# Fitting a minibinder to an aromatic-ring-hydroxylating dioxygenase

A loop leucine, beside a short strand with accessible backbone, marks this site on an aromatic-ring-hydroxylating dioxygenase from Pseudomonadota. Arginines and lysines lie nearby. The 80-residue binder meets the site with two helices and their connecting loop. None of these binders has been made or assayed, so all structures and binding effects are predictions.

Target sequence: MTMNRAGVEDFLFYEAELLDAWETEQWATLYTEDALYEVTSPACEDPAGADARNTLFLISDRIDRIRGRATRLTKKTAHAEYPRSKTRHMITNVRVTGGEGDETKARANFAVFRTKEDTSTIYMGEALFTLVETANGVRIRHKRCTLDLNSLYNQGRLTIIL

Starting binder: MTIKELRAQLQKQINRFQDIDIKDPEVDPDENEDVKIMSAAIYAFVVAAQSGDVEKAEKAVEKFREALEDFIEFVEKVNQ

Co-folded model of the target and the binder:
Amino acid sequence: MTMNRAGVEDFLFYEAELLDAWETEQWATLYTEDALYEVTSPACEDPAGADARNTLFLISDRIDRIRGRATRLTKKTAHAEYPRSKTRHMITNVRVTGGEGDETKARANFAVFRTKEDTSTIYMGEALFTLVETANGVRIRHKRCTLDLNSLYNQGRLTIIL
Amino acid sequence: MTIKELRAQLQKQINRFQDIDIKDPEVDPDENEDVKIMSAAIYAFVVAAQSGDVEKAEKAVEKFREALEDFIEFVEKVNQ
């Protein structure tokens, strides 16, 4: 069953809520066993879609790495996110772009505000989603975040989940 | 080398960087100068690739590689 925009929005807002609460292991349960989570470089700014063979990926995680990333971020020992950043995932301009059967394709704008101590960073871009209805609710099969940011070149490693 | 080949090389280096395990709680990658250089190199590559400037793209890949090797060396010392 293909989702409407309101259903997609509610789901994407729930994902953002989990990330802002640092419930990263719960966030990972939103992904299917065949899931792919990607963050592309600014070079993939073509709105019509970049050729995947030529895309530079900052992150390209299958489910095992999605879960590993989620677990790593729960640890209290020092990583770039301990003490944890404060984040606000702003998800806007959600559109259903297609779908067939139980699969829905959607796009959204994102702006993730990250503040750690005296430093603030904004990650902005477009997220493409493939969502699937399952017996256990809506899940993410594919999420690709394309970053728009020229300013990102000074930020170092991407330490949060977008 | 071509932009496509340089992109493939840079992708392998990014993957390598992403897999580095930092065990020392006092290490903050956001404040590390080699990490900043790597981020700048990614941006420089993007700009060069968009303009088809192979020479600048090559320089960006080499800058990333050099900073990555320095970062690995640093992490190896602090993980001891």

Each variant is compared with the reference, the best design up to that point. Target residues are always labelled as such; all others are the binder's.

## Helix 1 and the connecting loop

Q18 in helix 1 hydrogen-bonds to the backbone of target L58. What does Q18K do?

Result: Predicted affinity is lower, and the complex cannot be modelled with confidence. Lysine probably cannot reproduce the amide's hydrogen bonding, and it brings positive charge toward an already basic surface.

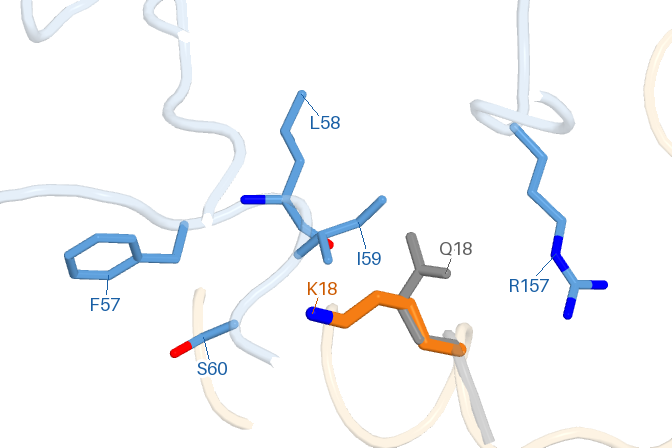
Q18K is overlaid on the earlier pose near target L58 and R157, with the old side chain gray, the new one orange and target residues blue. Dashes in these pictures mark polar contacts in a single prediction; the text goes by what most predictions agree on, which may be fewer bonds.

D30, in the loop, only grazes target R157 and T159. How does D30Q compare?

Result: It underperforms in silico, again without a reliable pose. So light a contact explains little, but the negative charge may attract the target's basic residues from a distance.

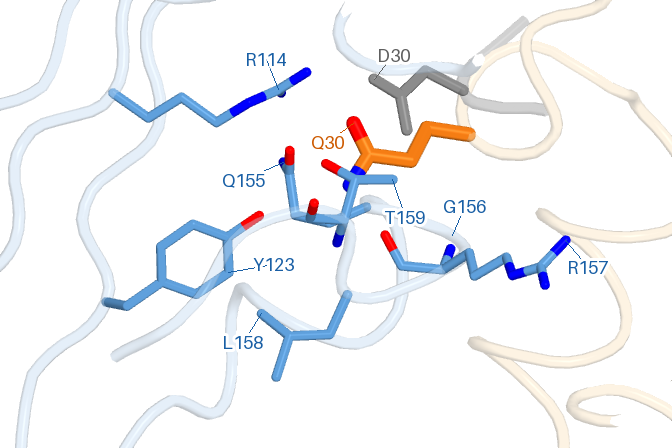
D30Q is overlaid on the earlier pose near target R114, R157 and T159.

N15 in helix 1 has no consistent contact with the target. What follows from N15D?

Result: Predicted affinity increases greatly, and this variant becomes the reference. D15 itself just brushes target F57. Elsewhere, I3 meets target E45, I14 reaches target L58, and I20 forms a backbone hydrogen bond with target R157, while R7 loses its hydrogen bond to target N54 and Q11 leaves target L56. These shifts do not clearly explain so large a gain; charge complementarity may contribute.

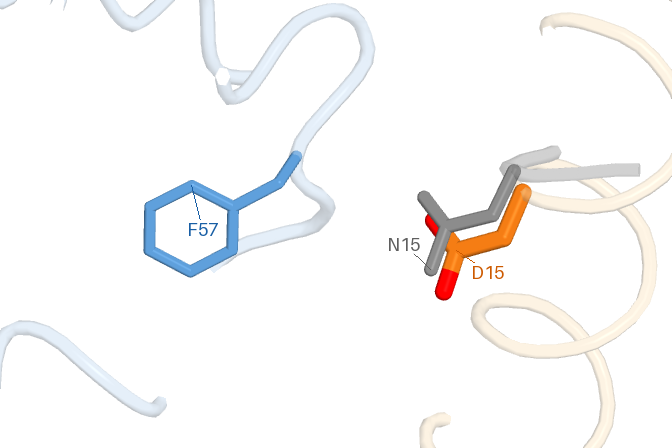
N15D is shown beside target F57.

## Along the two helices

V46 in helix 2 rests against target L149 and L152. What happens with V46F?

Result: The change is predicted to diminish binding severely, and no dependable pose emerges. The ring is likely too bulky for the space that valine fills.

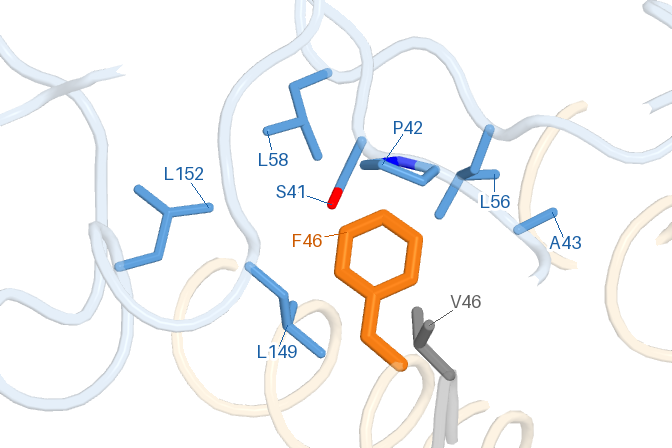
V46F is shown among target A43, L56, L149 and L152.

D21, late in helix 1, makes no lasting target contact. How does D21F fare?

Result: It outperforms the reference in silico and replaces it. F21 lies against target R72 and T159, with a backbone hydrogen bond to that arginine. Q18 gains a hydrogen bond to target R69, and I22 settles against target R65 and G68, although F17 and I20 lose contacts with target R157 and P25 leaves target T77. Aromatic rings pair well with arginine side chains, which may anchor this end of the helix.

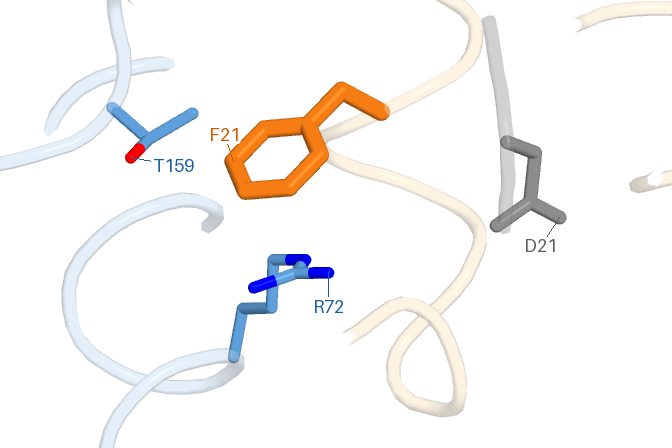
D21F is shown with target R72 and T159.

K4, early in helix 1, makes glancing contact with target E45. What is the effect of the charge reversal K4E?

Result: Predicted affinity is essentially unchanged, so K4 stays. E4 has no steady partner, and contacts from R7, A49 and Q50 to target A43 and C44 lapse. This edge of the interface appears to contribute little.

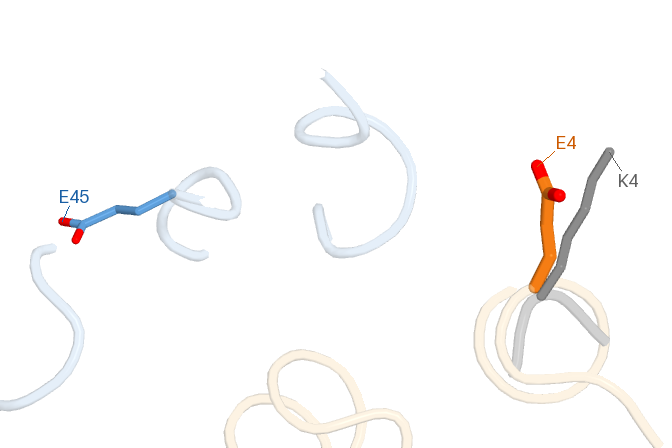
K4E is shown near target E45.

Q11 in helix 1 lies against target F57 and hydrogen-bonds to its backbone. What comes of Q11K?

Result: The change brings a predicted loss. K11 still touches target F57, but the hydrogen bond is gone. D15 gains a salt bridge with target R65, while R7, F45 and V47 lose contacts with target C44, L56 and L149, respectively. The amide's bond to the backbone seems to be what lysine cannot replace.

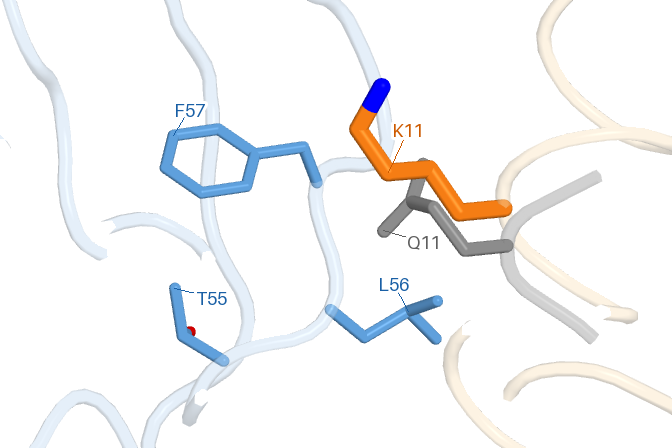
Q11K is shown with target T55, L56 and F57.

F45 in helix 2 leans on target L56. Does F45L make a difference?

Result: The two designs are about level in silico, and F45 is retained. L45 scarcely reaches target L56. Salt bridges form from D15 to target R65 and from D30 to target R157, while R7 and V47 lose the same contacts as with Q11K. The ring may be dispensable because helix 1 also covers target L56.

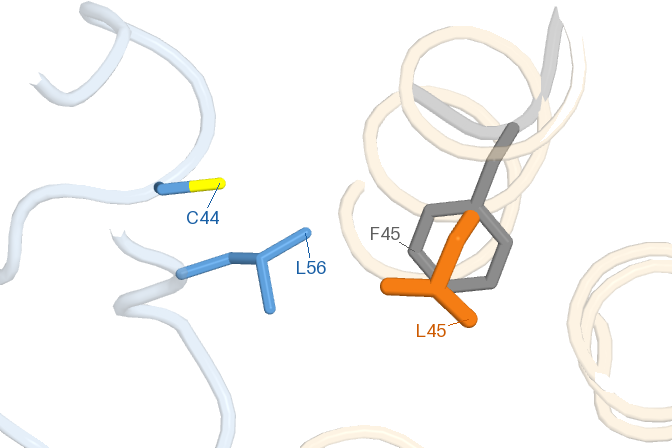
F45L is shown beside target C44 and L56.

## The connecting loop and helix 2

D28, in the loop, forms a salt bridge with target K116. How does D28S perform?

Result: Predicted affinity holds roughly steady, and the reference stands. S28 has no persistent target contact. The bridge may be worth little because water competes for both charges.

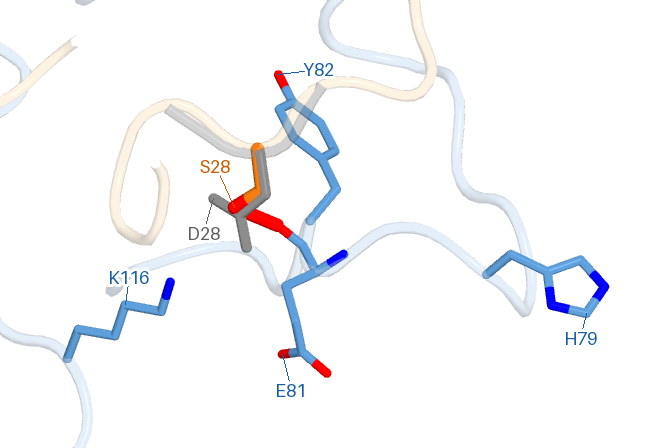
D28S is shown near target H79, Y82 and K116.

S39 in helix 2 lightly touches target L152, Q155, R157 and L158. What does S39E bring?

Result: It is predicted to boost binding and is carried forward. E39 runs along the target loop from Q155 to L158, forming a salt bridge with target R157 and a hydrogen bond to the backbone of target L158. R7, Y43 and V46 give up contacts with target C44, Y153 and L152, respectively. Glutamate plausibly supplies both the reach and the charge that serine lacks.

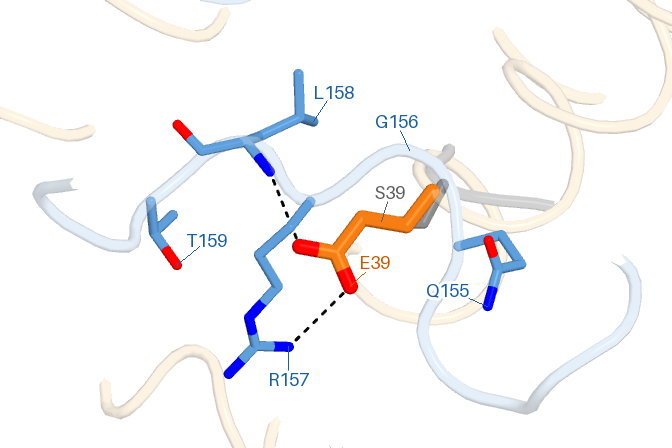
S39E is shown along the target loop from Q155 to T159.

## The contact face of helix 1

I14 sits against target L56 and L58. What is the outcome of I14Q?

Result: Predicted affinity decreases sharply. Q14 hydrogen-bonds to the backbone of target L58 and touches target L58 and L158, but leaves target L56. Q18 loses its own bond to that backbone, I42 shifts from target L158 to target L56, and Y43 trades target L149 for target Y153. A polar amide probably disrupts the leucine cluster, and its hydrogen bond seems merely to displace an existing one.

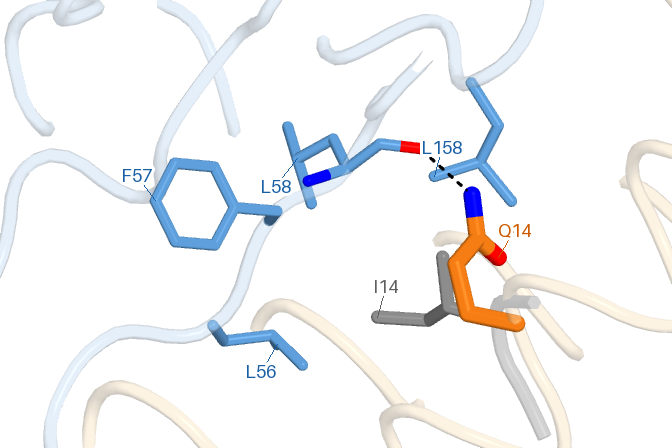
I14Q is shown with target L56, L58 and L158.

F21 lies against target R72 and T159, with a backbone hydrogen bond to the arginine. How does F21K compare?

Result: Predicted affinity is far lower, and the pose is uncertain. Lysine gives up the flat ring and is likely repelled by target R69 and R72. Since phenylalanine also outperforms aspartate here, ring packing appears to matter more than charge alone.

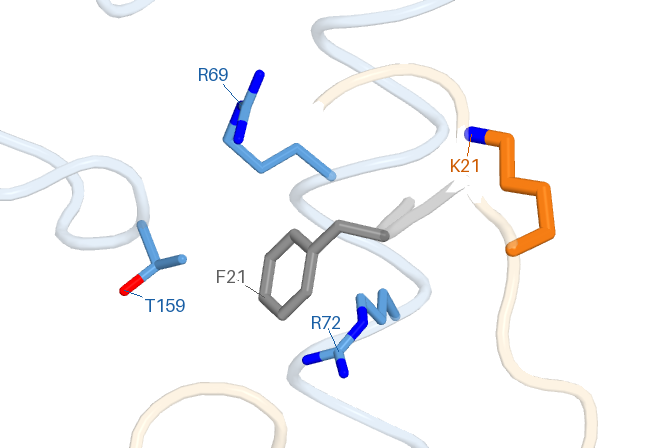
F21K is overlaid on the earlier pose near target R69, R72 and T159.

R7 rests on target N54 and L56. What does R7Y do?

Result: There is no appreciable predicted gain or loss, and R7 remains. Y7 keeps both contacts and adds target T55, while A49 leaves target C44. Either large side chain seems able to cover this loop.

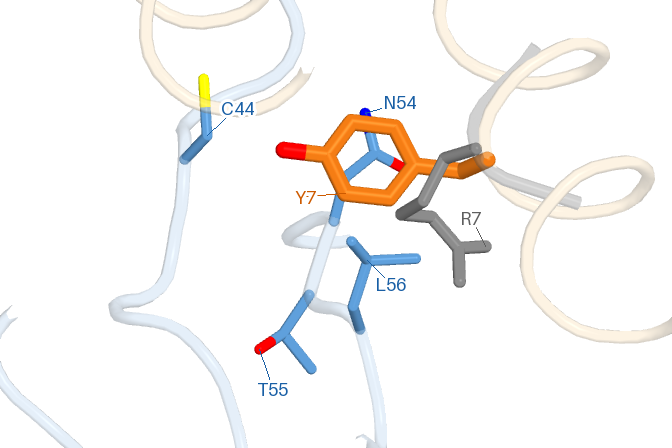
R7Y is shown with target N54, T55 and L56.

D19 forms a salt bridge with target R65. How does the longer acid in D19E fare?

Result: It performs about the same in silico and is not adopted. E19 only skims target R65, suggesting that the close pairing is unnecessary, at least while the charge is preserved.

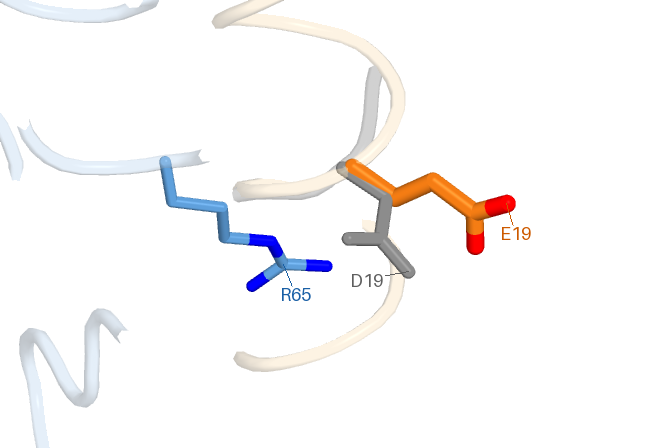
D19E is shown beside target R65.

Q18 now hydrogen-bonds to target R69 and to the backbones of target L58 and L158. What follows from Q18T?

Result: The variant underperforms in silico. T18 touches target R65 but makes none of those hydrogen bonds. D15 gains a salt bridge with target R65, and A49 loses contact with target C44. Threonine is probably too short and lysine lacks an acceptor, so both changes point to a need for glutamine's reach and amide together.

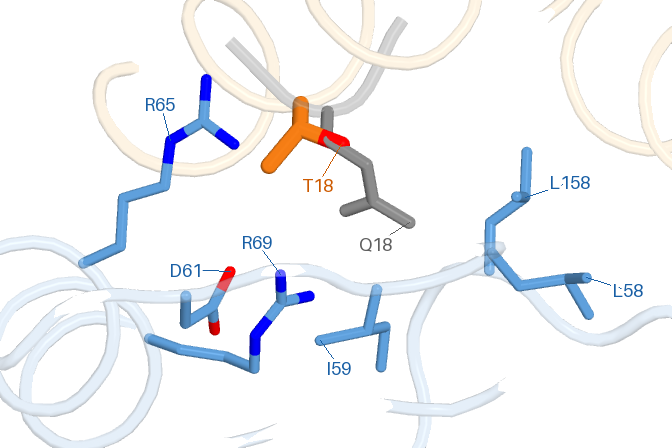
Q18T is shown among target L58, R65, R69 and L158.

## What this target wants

The best design combines N15D, D21F and S39E. It far outperforms the starting binder in silico, and its interface is modelled with confidence.

Final binder: MTIKELRAQLQKQIDRFQDIFIKDPEVDPDENEDVKIMEAAIYAFVVAAQSGDVEKAEKAVEKFREALEDFIEFVEKVNQ

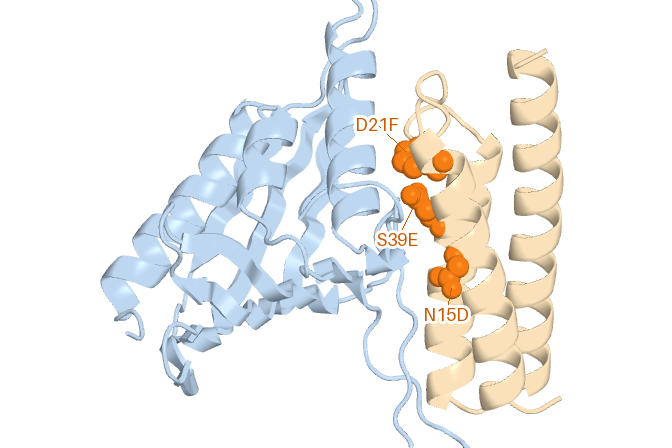
The final complex shows the target in pale blue, the binder in pale orange and the changed side chains as orange spheres.

The predictions favor a close-fitting hydrophobic center, with I14 against target L56 and L58 and a compact V46 against target L149. Beside it, they favor glutamines at binder positions 11 and 18 that hydrogen-bond to the target backbone, and an aromatic ring at 21 against target R72.

Acidic residues suit selected positions: E39 pairs with target R157, D30 ends up bridging target R114 and K116, and D15 brings a large predicted gain despite little direct contact. Binder positions 4, 7, 19, 28 and 45 tolerate the changes tried, so a modelled salt bridge does not always matter. The predictions argue against lysine at 11, 18 or 21, a polar residue at 14, a short side chain at 18, neutralizing D30 and a bulky ring at 46.